Scientist: The target is a D-lyxose/D-mannose family sugar isomerase from Candidatus Anammoximicrobium sp., and the binder is a nanobody of 113 residues.

The target sequence is: MVDKAREAYFDMFRRFQYPISDKLQKEMWVLDFGLGDFAHVGMAGIIWLNRQDYKYFGHEIYLLPGQMIPEHSHLPTAKGAAKMESWQPRRGMIYTFGEGEPTPEFLDKIPASQRDIVKSRHCTPLGIDEVADLNRLTAWHFMVAGPAGALVTEYGTFHDMDGLRFSNPKAKL

The starting binder is: QVQLQESGGGLVQPGGSLRLSCAASGTFYSLIGLGWYRQAPGKERELVASINIFLNTKYAESVEGRFTISRDNVKNTLYLQMNSLKPEDTAMYYCRDDQSGSWGQGTQVTVSS

Folding the sequences together gives this model.
Amino acid sequence: MVDKAREAYFDMFRRFQYPISDKLQKEMWVLDFGLGDFAHVGMAGIIWLNRQDYKYFGHEIYLLPGQMIPEHSHLPTAKGAAKMESWQPRRGMIYTFGEGEPTPEFLDKIPASQRDIVKSRHCTPLGIDEVADLNRLTAWHFMVAGPAGALVTEYGTFHDMDGLRFSNPKAKL
Amino acid sequence: QVQLQESGGGLVQPGGSLRLSCAASGTFYSLIGLGWYRQAPGKERELVASINIFLNTKYAESVEGRFTISRDNVKNTLYLQMNSLKPEDTAMYYCRDDQSGSWGQGTQVTVSS
């Protein structure tokens, strides 16, 4: 069953002509945040590095068409400051949601199960090689892939999972 | 339902090494946070080491520098490399999946001269 979820991502990689290395095949993880709605709320990813000593983090985010990473924030921890992050689609596009004036014309991009839960109402669509930053440390944020899916590079400071919070109380890592 | 199976325990002399494995099955998706716990007779179960998909690790002070936790995301398998073993490390070692709260049946590690 995990193999079928992984194959959906590999099919997307082939469609996008994204290199499928041995490392990617062996190390890519897939998850649904414990929500049981993988088609709409889920992701795959691979961590290239997460350096506590030099305080930087790099990973790739992989989202199937319309897939959402649920709304989350990063708090400071004993190991470091709150995570700062930036996102760059390399294929497809994403709808990034964060703080700001609501953009009601984009609410239908949010999976129905999440619409009443999320606090972030300002959407900025982000296309290939455009870069967006987290508005403010500790701010709520999330993303949803466009109709073709998305391959997204994330740049960040050190990621400590102990600082991760979801606005949806059922969501977990 | 997630099922966890530990292996690799045994009898070893002080200063020796063992490598524990925990295989996970019965899940559709990658496990996020995994940990090794141990329980000596008459003692409470305690965390030994944990690791998550972001490569954050935690170690009990008593094992830091001697034990190394690692994971295989494709096989959903958790490993614990135990070096410089001491009699105090003698315990039943359990694997746990944080998300489901599931435990394995345990594998015995005995360190004796």

Where does the binder sit?

Colleague: It covers a patch of strands and the neighboring loops and helices. Its CDR1 loop lies along target W29 to D32, CDR2 reaches target I47 and H159 to D162, and CDR3 meets target K172. Numbering runs sequentially along each chain, with no antibody scheme. All the structures and outcomes here are computed, not measured, with each effect coming from a comparison of predicted interfaces.

Scientist: Does Q to L at position 99 weaken or strengthen the binder's association with the target?

Colleague: It is predicted to weaken it. In CDR3, Q99 rests against target K172 and hydrogen bonds to it through the binder's backbone. Leucine keeps the packing but loses that bond, which may explain the decline. The starting design remains the running best.

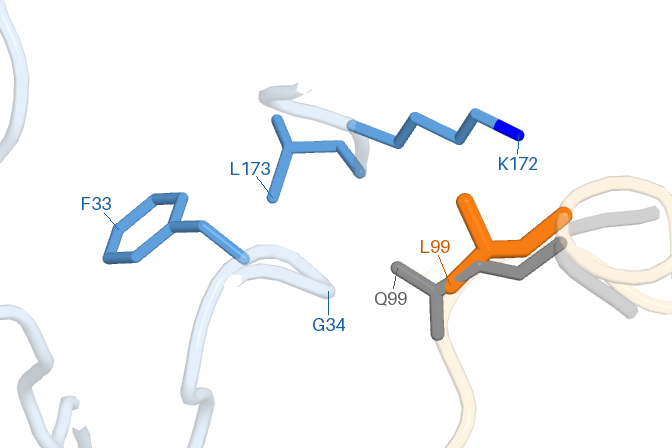
Q to L at position 99 near target K172 and L173, with the old side chain gray, the new one orange and target residues blue. The close-ups each come from a single predicted structure, whose polar contacts are dashed; the text follows the consensus of the predictions, so the two can differ.

Scientist: Is binding lower or higher after N to K at position 56?

Colleague: Much lower, in the prediction. N56 in CDR2 hydrogen bonds to the backbone of target H159 and M161. The lysine design cannot be placed reliably, so its contacts are unknown, but a long, charged side chain is probably a poor substitute for a short amide there.

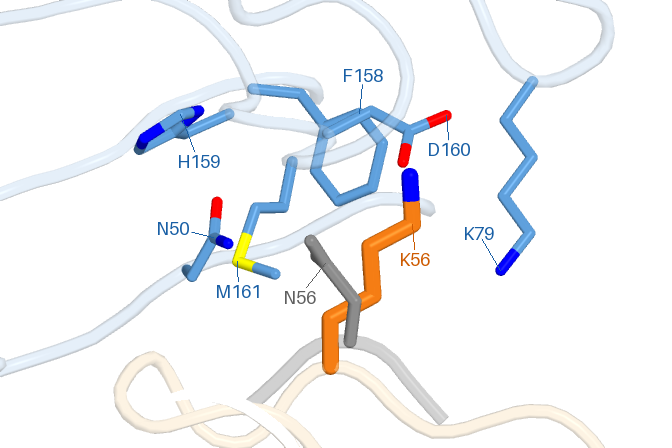
N to K at position 56, laid onto the earlier design's pose near target H159 and M161.

Scientist: Would you keep or drop a design with F to K at position 28 and D to E at position 98?

Colleague: Keep it; predicted binding improves, and it becomes the running best. F28 in CDR1 packs against target M1 and A5 and shares a backbone hydrogen bond with V2, whereas K28 only grazes target D3. Position 98 in CDR3 has no lasting contact either way. In the framework, N73 gains packing against target E27, and V74 a backbone bond with target K26. Those gains may help, but neither mutation can be credited alone.

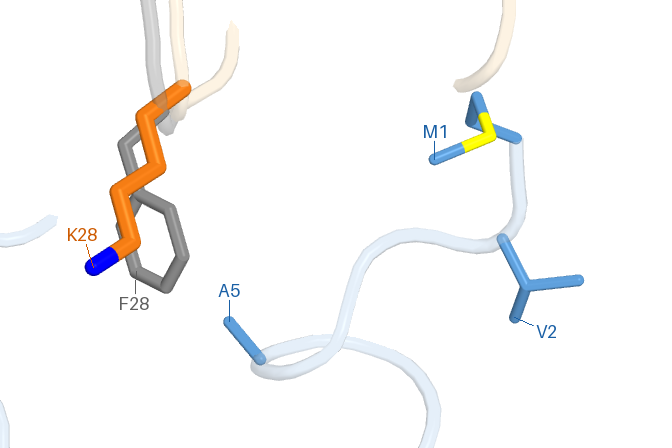
F to K at position 28 beside target M1, V2 and A5.

Scientist: Is binding gained or reduced with Y to F at position 29 and N to H at position 52?

Colleague: Greatly reduced, as modelled. Y29 in CDR1 lies against target V30, D32 and F38, and N52 in CDR2 against target M161. The new design has no dependable pose, so the cause could be the missing hydroxyl, the larger histidine or both.

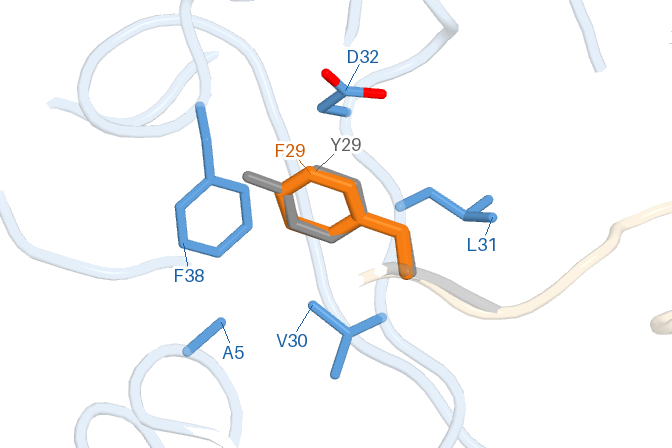
Y to F at position 29, with target V30, D32 and F38.

Scientist: Is Y to M at position 29 worth pursuing?

Colleague: No, it is expected to bind worse. Methionine holds none of the tyrosine's contacts with target V30, D32 and F38, although the binder's T57 backbone gains a hydrogen bond to target K79. A flexible chain seems unable to cover this surface as the flat ring does.

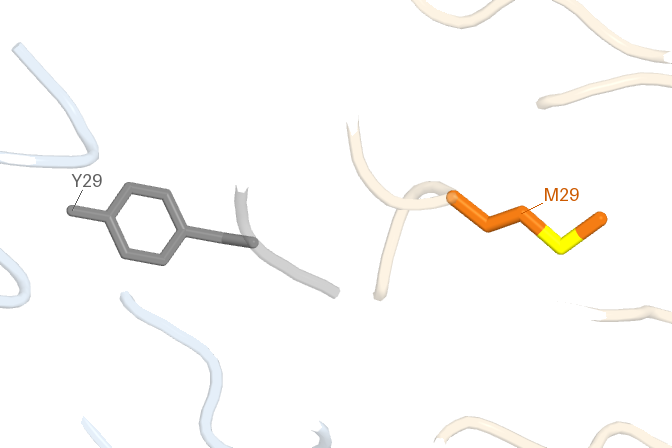
Y to M at position 29, with the old binder laid onto the new pose and no target residue close enough to draw.

Scientist: Do F to L at position 54 and L to F at position 55 together weaken or strengthen the association?

Colleague: They weaken the predicted association. F54 in CDR2 nestles among target I47, F57, H159, M161 and L173, and its backbone bonds to target N50. Leucine retains only I47, H159 and M161. Position 55 touches target I47 with either side chain, and binder N73 stops packing against target E27. Moving the ring one place along apparently fails to replace its reach into that largely hydrophobic cluster.

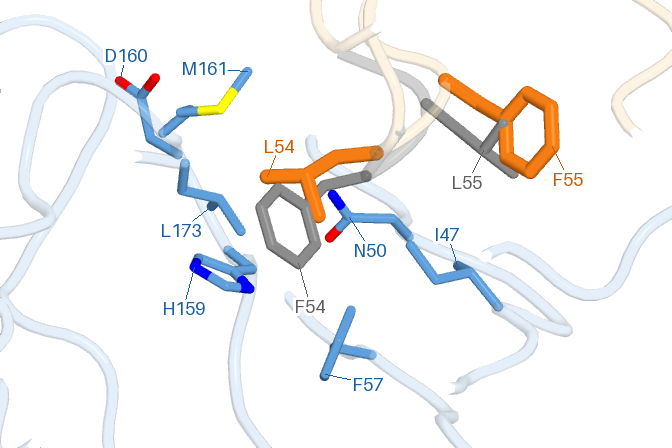
F to L at position 54 and L to F at position 55, among target I47, F57, M161 and L173.

Scientist: Is binding lower or higher after F to L at position 54 with N to V at position 56?

Colleague: Computed binding is far lower. This time L54 keeps the bond to target N50 and packing with H159 and M161, but loses I47, F57 and L173. V56 leans on target F158 and gives up the asparagine's hydrogen bonds, which a nonpolar side chain cannot make. Both losses plausibly contribute.

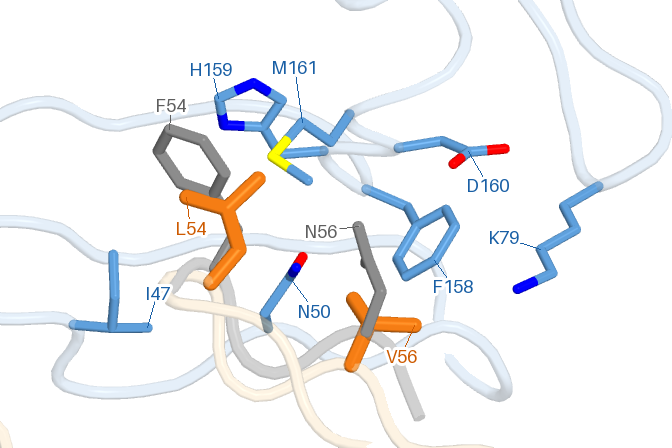
F to L at position 54 and N to V at position 56, near target N50, F158, H159 and M161.

Scientist: Would you keep or drop Y to S at position 29?

Colleague: Drop it; predicted binding suffers. Serine merely brushes target V2 and V30 in place of the ring's broad contact. The binder's neighboring S30 also loses its packing against target W29 and its hydrogen bonds to V30, suggesting that tyrosine helps seat this stretch of CDR1.

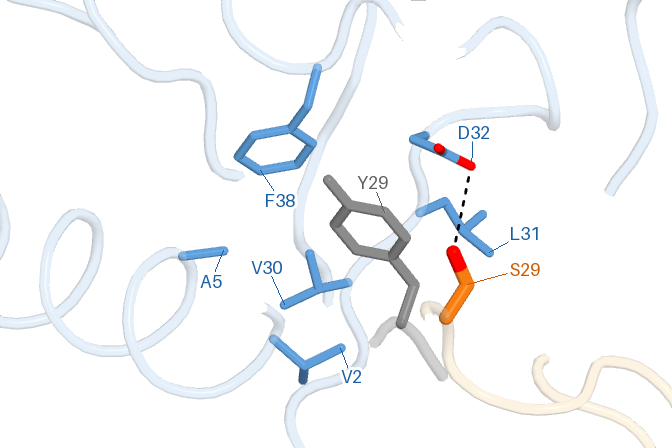
Y to S at position 29, with target V2, V30, D32 and F38.

Scientist: Is binding gained or reduced with Y to V at position 29 and N to H at position 56?

Colleague: It is predicted to fall sharply. The mutations replace both the ring against target F38 and the amide that bonds to target H159 and M161. No trustworthy pose emerges to explain the result, though other single replacements at each position also fare worse.

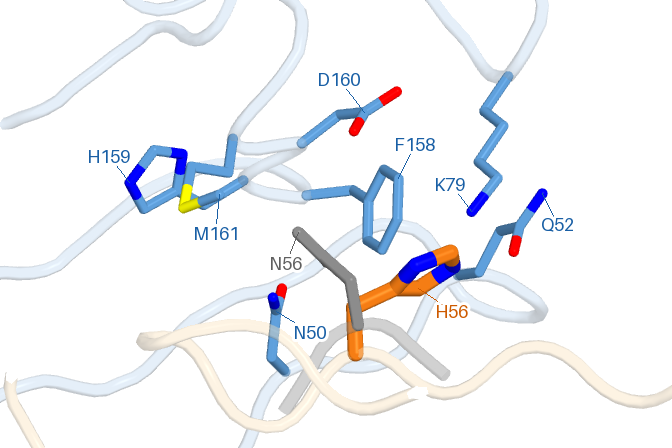
N to H at position 56, laid onto the earlier design's pose near target F158, H159 and M161.

Scientist: Is a design with Y to T at position 29 and S to K at position 30 worth pursuing?

Colleague: No, its modelled binding is worse. T29 finds no stable contact, and K30 only skims target V30, without serine's hydrogen bonds or its packing against target W29. Binder I32 also loses target L31, and binder N73 loses target E27. A bond gained between binder T57 and target K79 seems insufficient to offset a loosened CDR1.

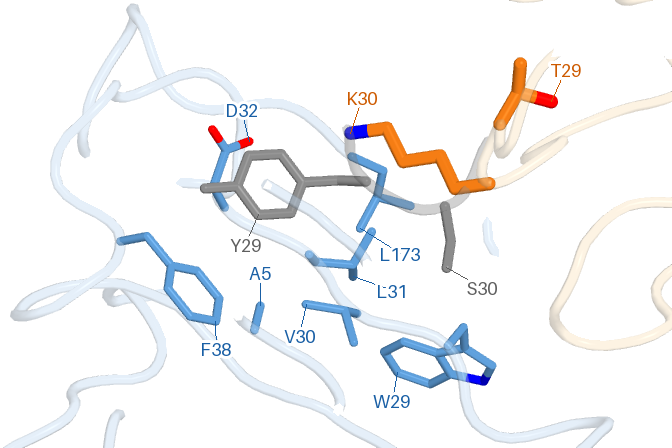
Y to T at position 29 and S to K at position 30, beside target W29, V30 and F38.

Scientist: Does I to P at position 32 weaken or strengthen the association?

Colleague: It strengthens it in the prediction, and joins K28 and E98 in the running best. This CDR1 position keeps its packing against target L31 and L173 while giving up M161. Binder K28 gains a backbone bond with target V2, and binder K58 a salt bridge with target D162, though V74 loses its bond to target K26. Proline restricts the backbone, so it may favor a loop shape that suits the wider interface.

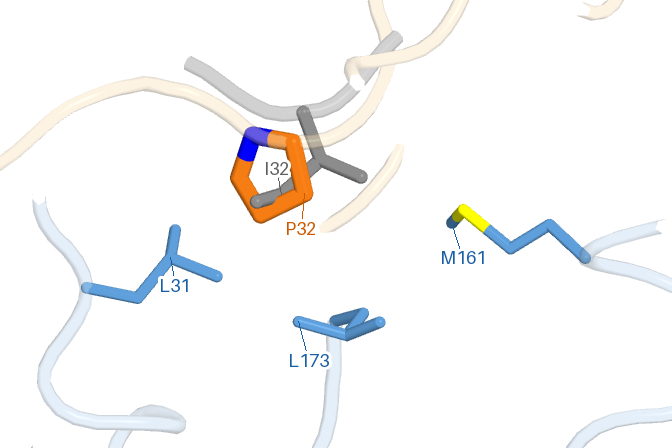
I to P at position 32, with target L31, M161 and L173.

Scientist: Is binding lower or higher after P to I at position 32 with Q to E at position 99?

Colleague: Lower, as computed. Restoring isoleucine recovers its contact with target M161 and binder V74's bond, but binder K58 loses its salt bridge. Q99, which in the running best packs against target K172 and L173 and bonds to the K172 backbone, becomes a glutamate that scarcely reaches L173. Undoing the proline probably costs something, so the glutamate's share is uncertain.

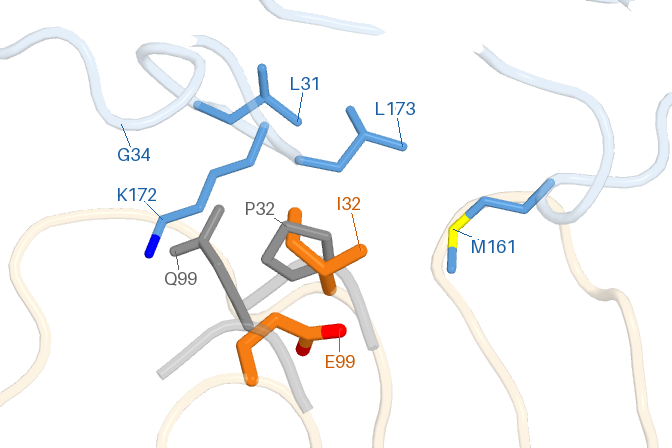
P to I at position 32 and Q to E at position 99, near target L31, M161, K172 and L173.

Scientist: Would you keep or drop L to I at position 55 with K to R at position 58?

Colleague: Drop it; predicted binding suffers badly. In CDR2, I55 loses leucine's contact with target I47, while R58 preserves the salt bridge to target D162. The binder shifts, and its K28 loses the bond with target V2. Even conservative changes in shape may disturb the loop's fit, though these two cannot be separated.

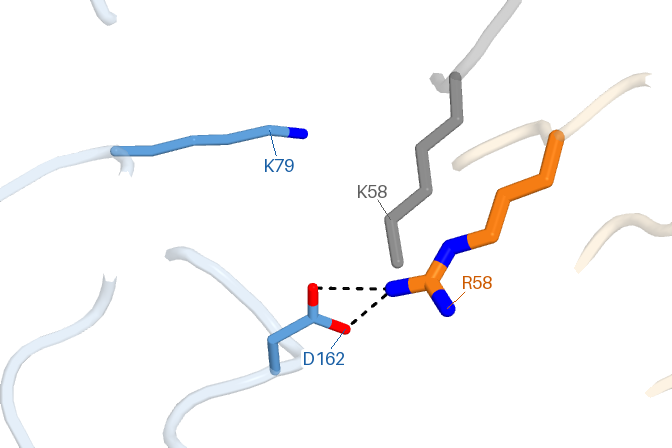
K to R at position 58, beside target K79 and D162.

Scientist: Is binding gained or reduced with N to T at position 56 and Q to T at position 99?

Colleague: Reduced, according to the prediction. T99 still packs against target K172 and L173, with its hydrogen bond moving to the L173 backbone. T56 makes only glancing contact with target N50, K79 and H159. The loss of asparagine's bonds looks the likelier cause, perhaps because threonine lacks the amide's reach.

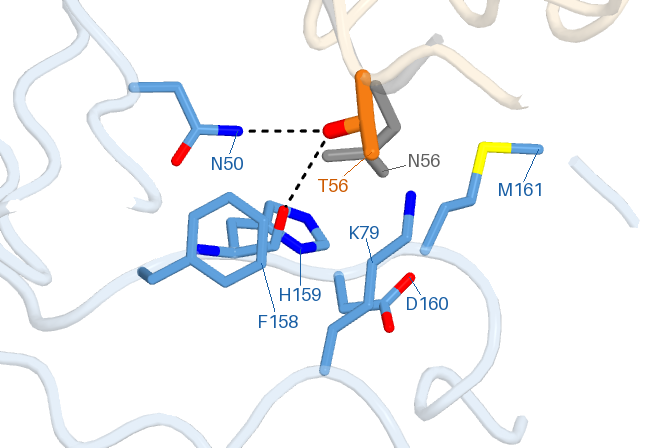
N to T at position 56, with target N50, K79, H159 and M161.

Scientist: Is L to W at position 55 with N to F at position 56 worth pursuing?

Colleague: No, it is expected to bind far worse. Position 55 moves from target I47 to E27, and position 56 trades its hydrogen bonds for packing against target F158. Binder F54 gains target W29 but loses N50 and F57. The bulky rings may push CDR2 out of place.

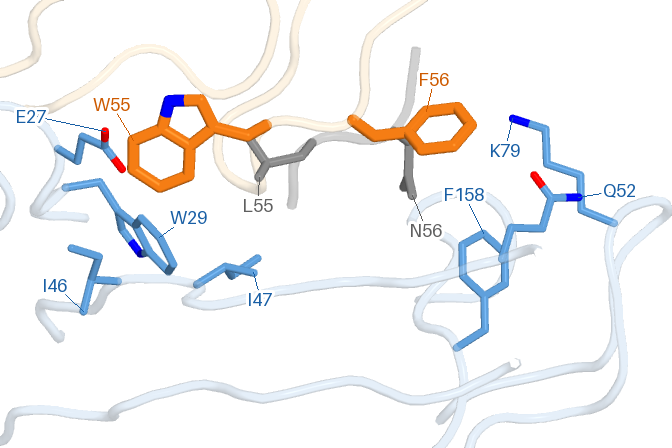
L to W at position 55 and N to F at position 56, near target E27, I47 and F158.

Scientist: Do S to N at position 30 and L to R at position 55 weaken or strengthen the association?

Colleague: They strengthen the modelled association, and both enter the running best. N30 keeps serine's contacts with target W29 and V30. R55 still packs against target I47, and adds a salt bridge to E27 and hydrogen bonds to the I47 and W48 backbone, despite the like charge of target K23 nearby. Binder Y29 gains contact with target L31, and binder I53 and F54 make new contacts with target W29. Arginine's long stem and charged tip seem to suit this mixed surface, but its contribution is not isolated.

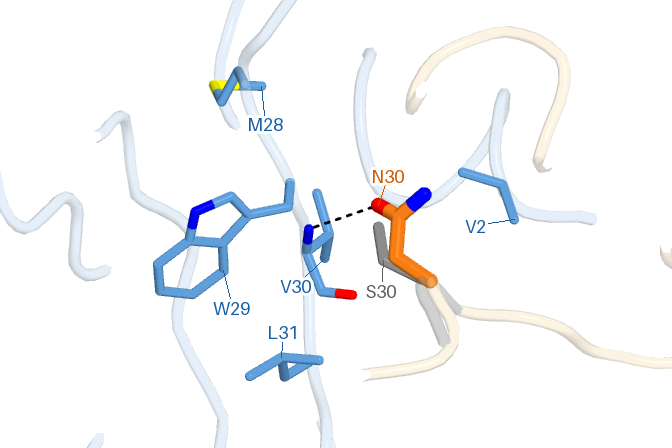
S to N at position 30, beside target W29 and V30.

Scientist: Is binding lower or higher after K to I at position 28 and R to G at position 55?

Colleague: Predicted binding is much lower. I28 touches target M1 but lacks the backbone bond with V2, and glycine loses all the arginine's contacts. Binder I53 loses its bond to target W29, and binder F54 loses target N50 and F57, although Q99 gains a bond to target K172. Glycine may loosen CDR2, but position 28 could contribute too.

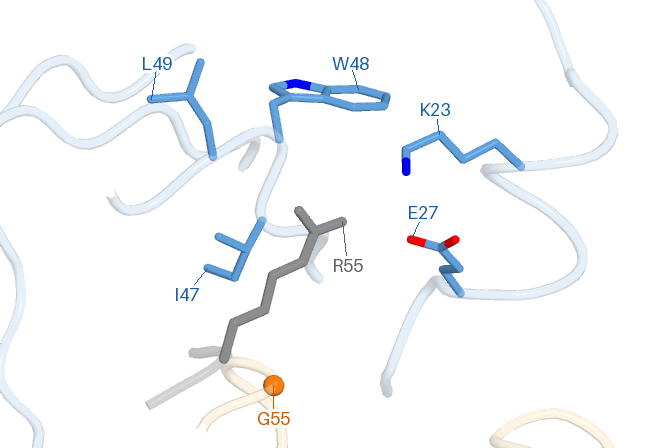
R to G at position 55, with target K23, E27, I47 and W48.

Scientist: Which design is best overall?

Colleague: The one carrying F to K at position 28, S to N at position 30, I to P at position 32, L to R at position 55 and D to E at position 98. It is predicted to bind far better than the start, and its interface is modelled with confidence.

Its sequence is: QVQLQESGGGLVQPGGSLRLSCAASGTKYNLPGLGWYRQAPGKERELVASINIFRNTKYAESVEGRFTISRDNVKNTLYLQMNSLKPEDTAMYYCRDEQSGSWGQGTQVTVSS

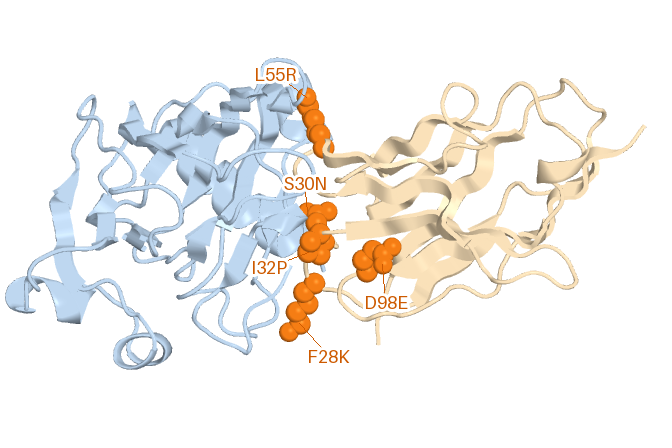
The whole final complex, with the target pale blue, the binder pale orange and the side chains that differ from the start as orange spheres.

Scientist: What does this target want from a binder?

Colleague: The predictions favor an interface carried mainly by CDR1 and CDR2. In CDR1, they favor tyrosine at 29 against target V30 to D32 and F38, a small polar residue at 30 bonding to the target's V30 backbone, and proline at 32 against target L31 and L173.

In CDR2, they favor phenylalanine at 54 in the hydrophobic cluster, arginine at 55 spanning target I47 and E27, asparagine at 56 bonding to the backbone of target H159 and M161, and lysine at 58 paired with target D162. Glutamine at 99 adds contact with the target's C-terminal end. The binder's K28 and E98 arrive together, as do N30 and R55, so their individual value is less certain.

The predictions argue against replacing binder Y29 or N56, since every design that does so fares worse. They also disfavor leucine at 99 and, on the evidence of paired mutations only, leucine at 54 and isoleucine, tryptophan, phenylalanine or glycine at 55.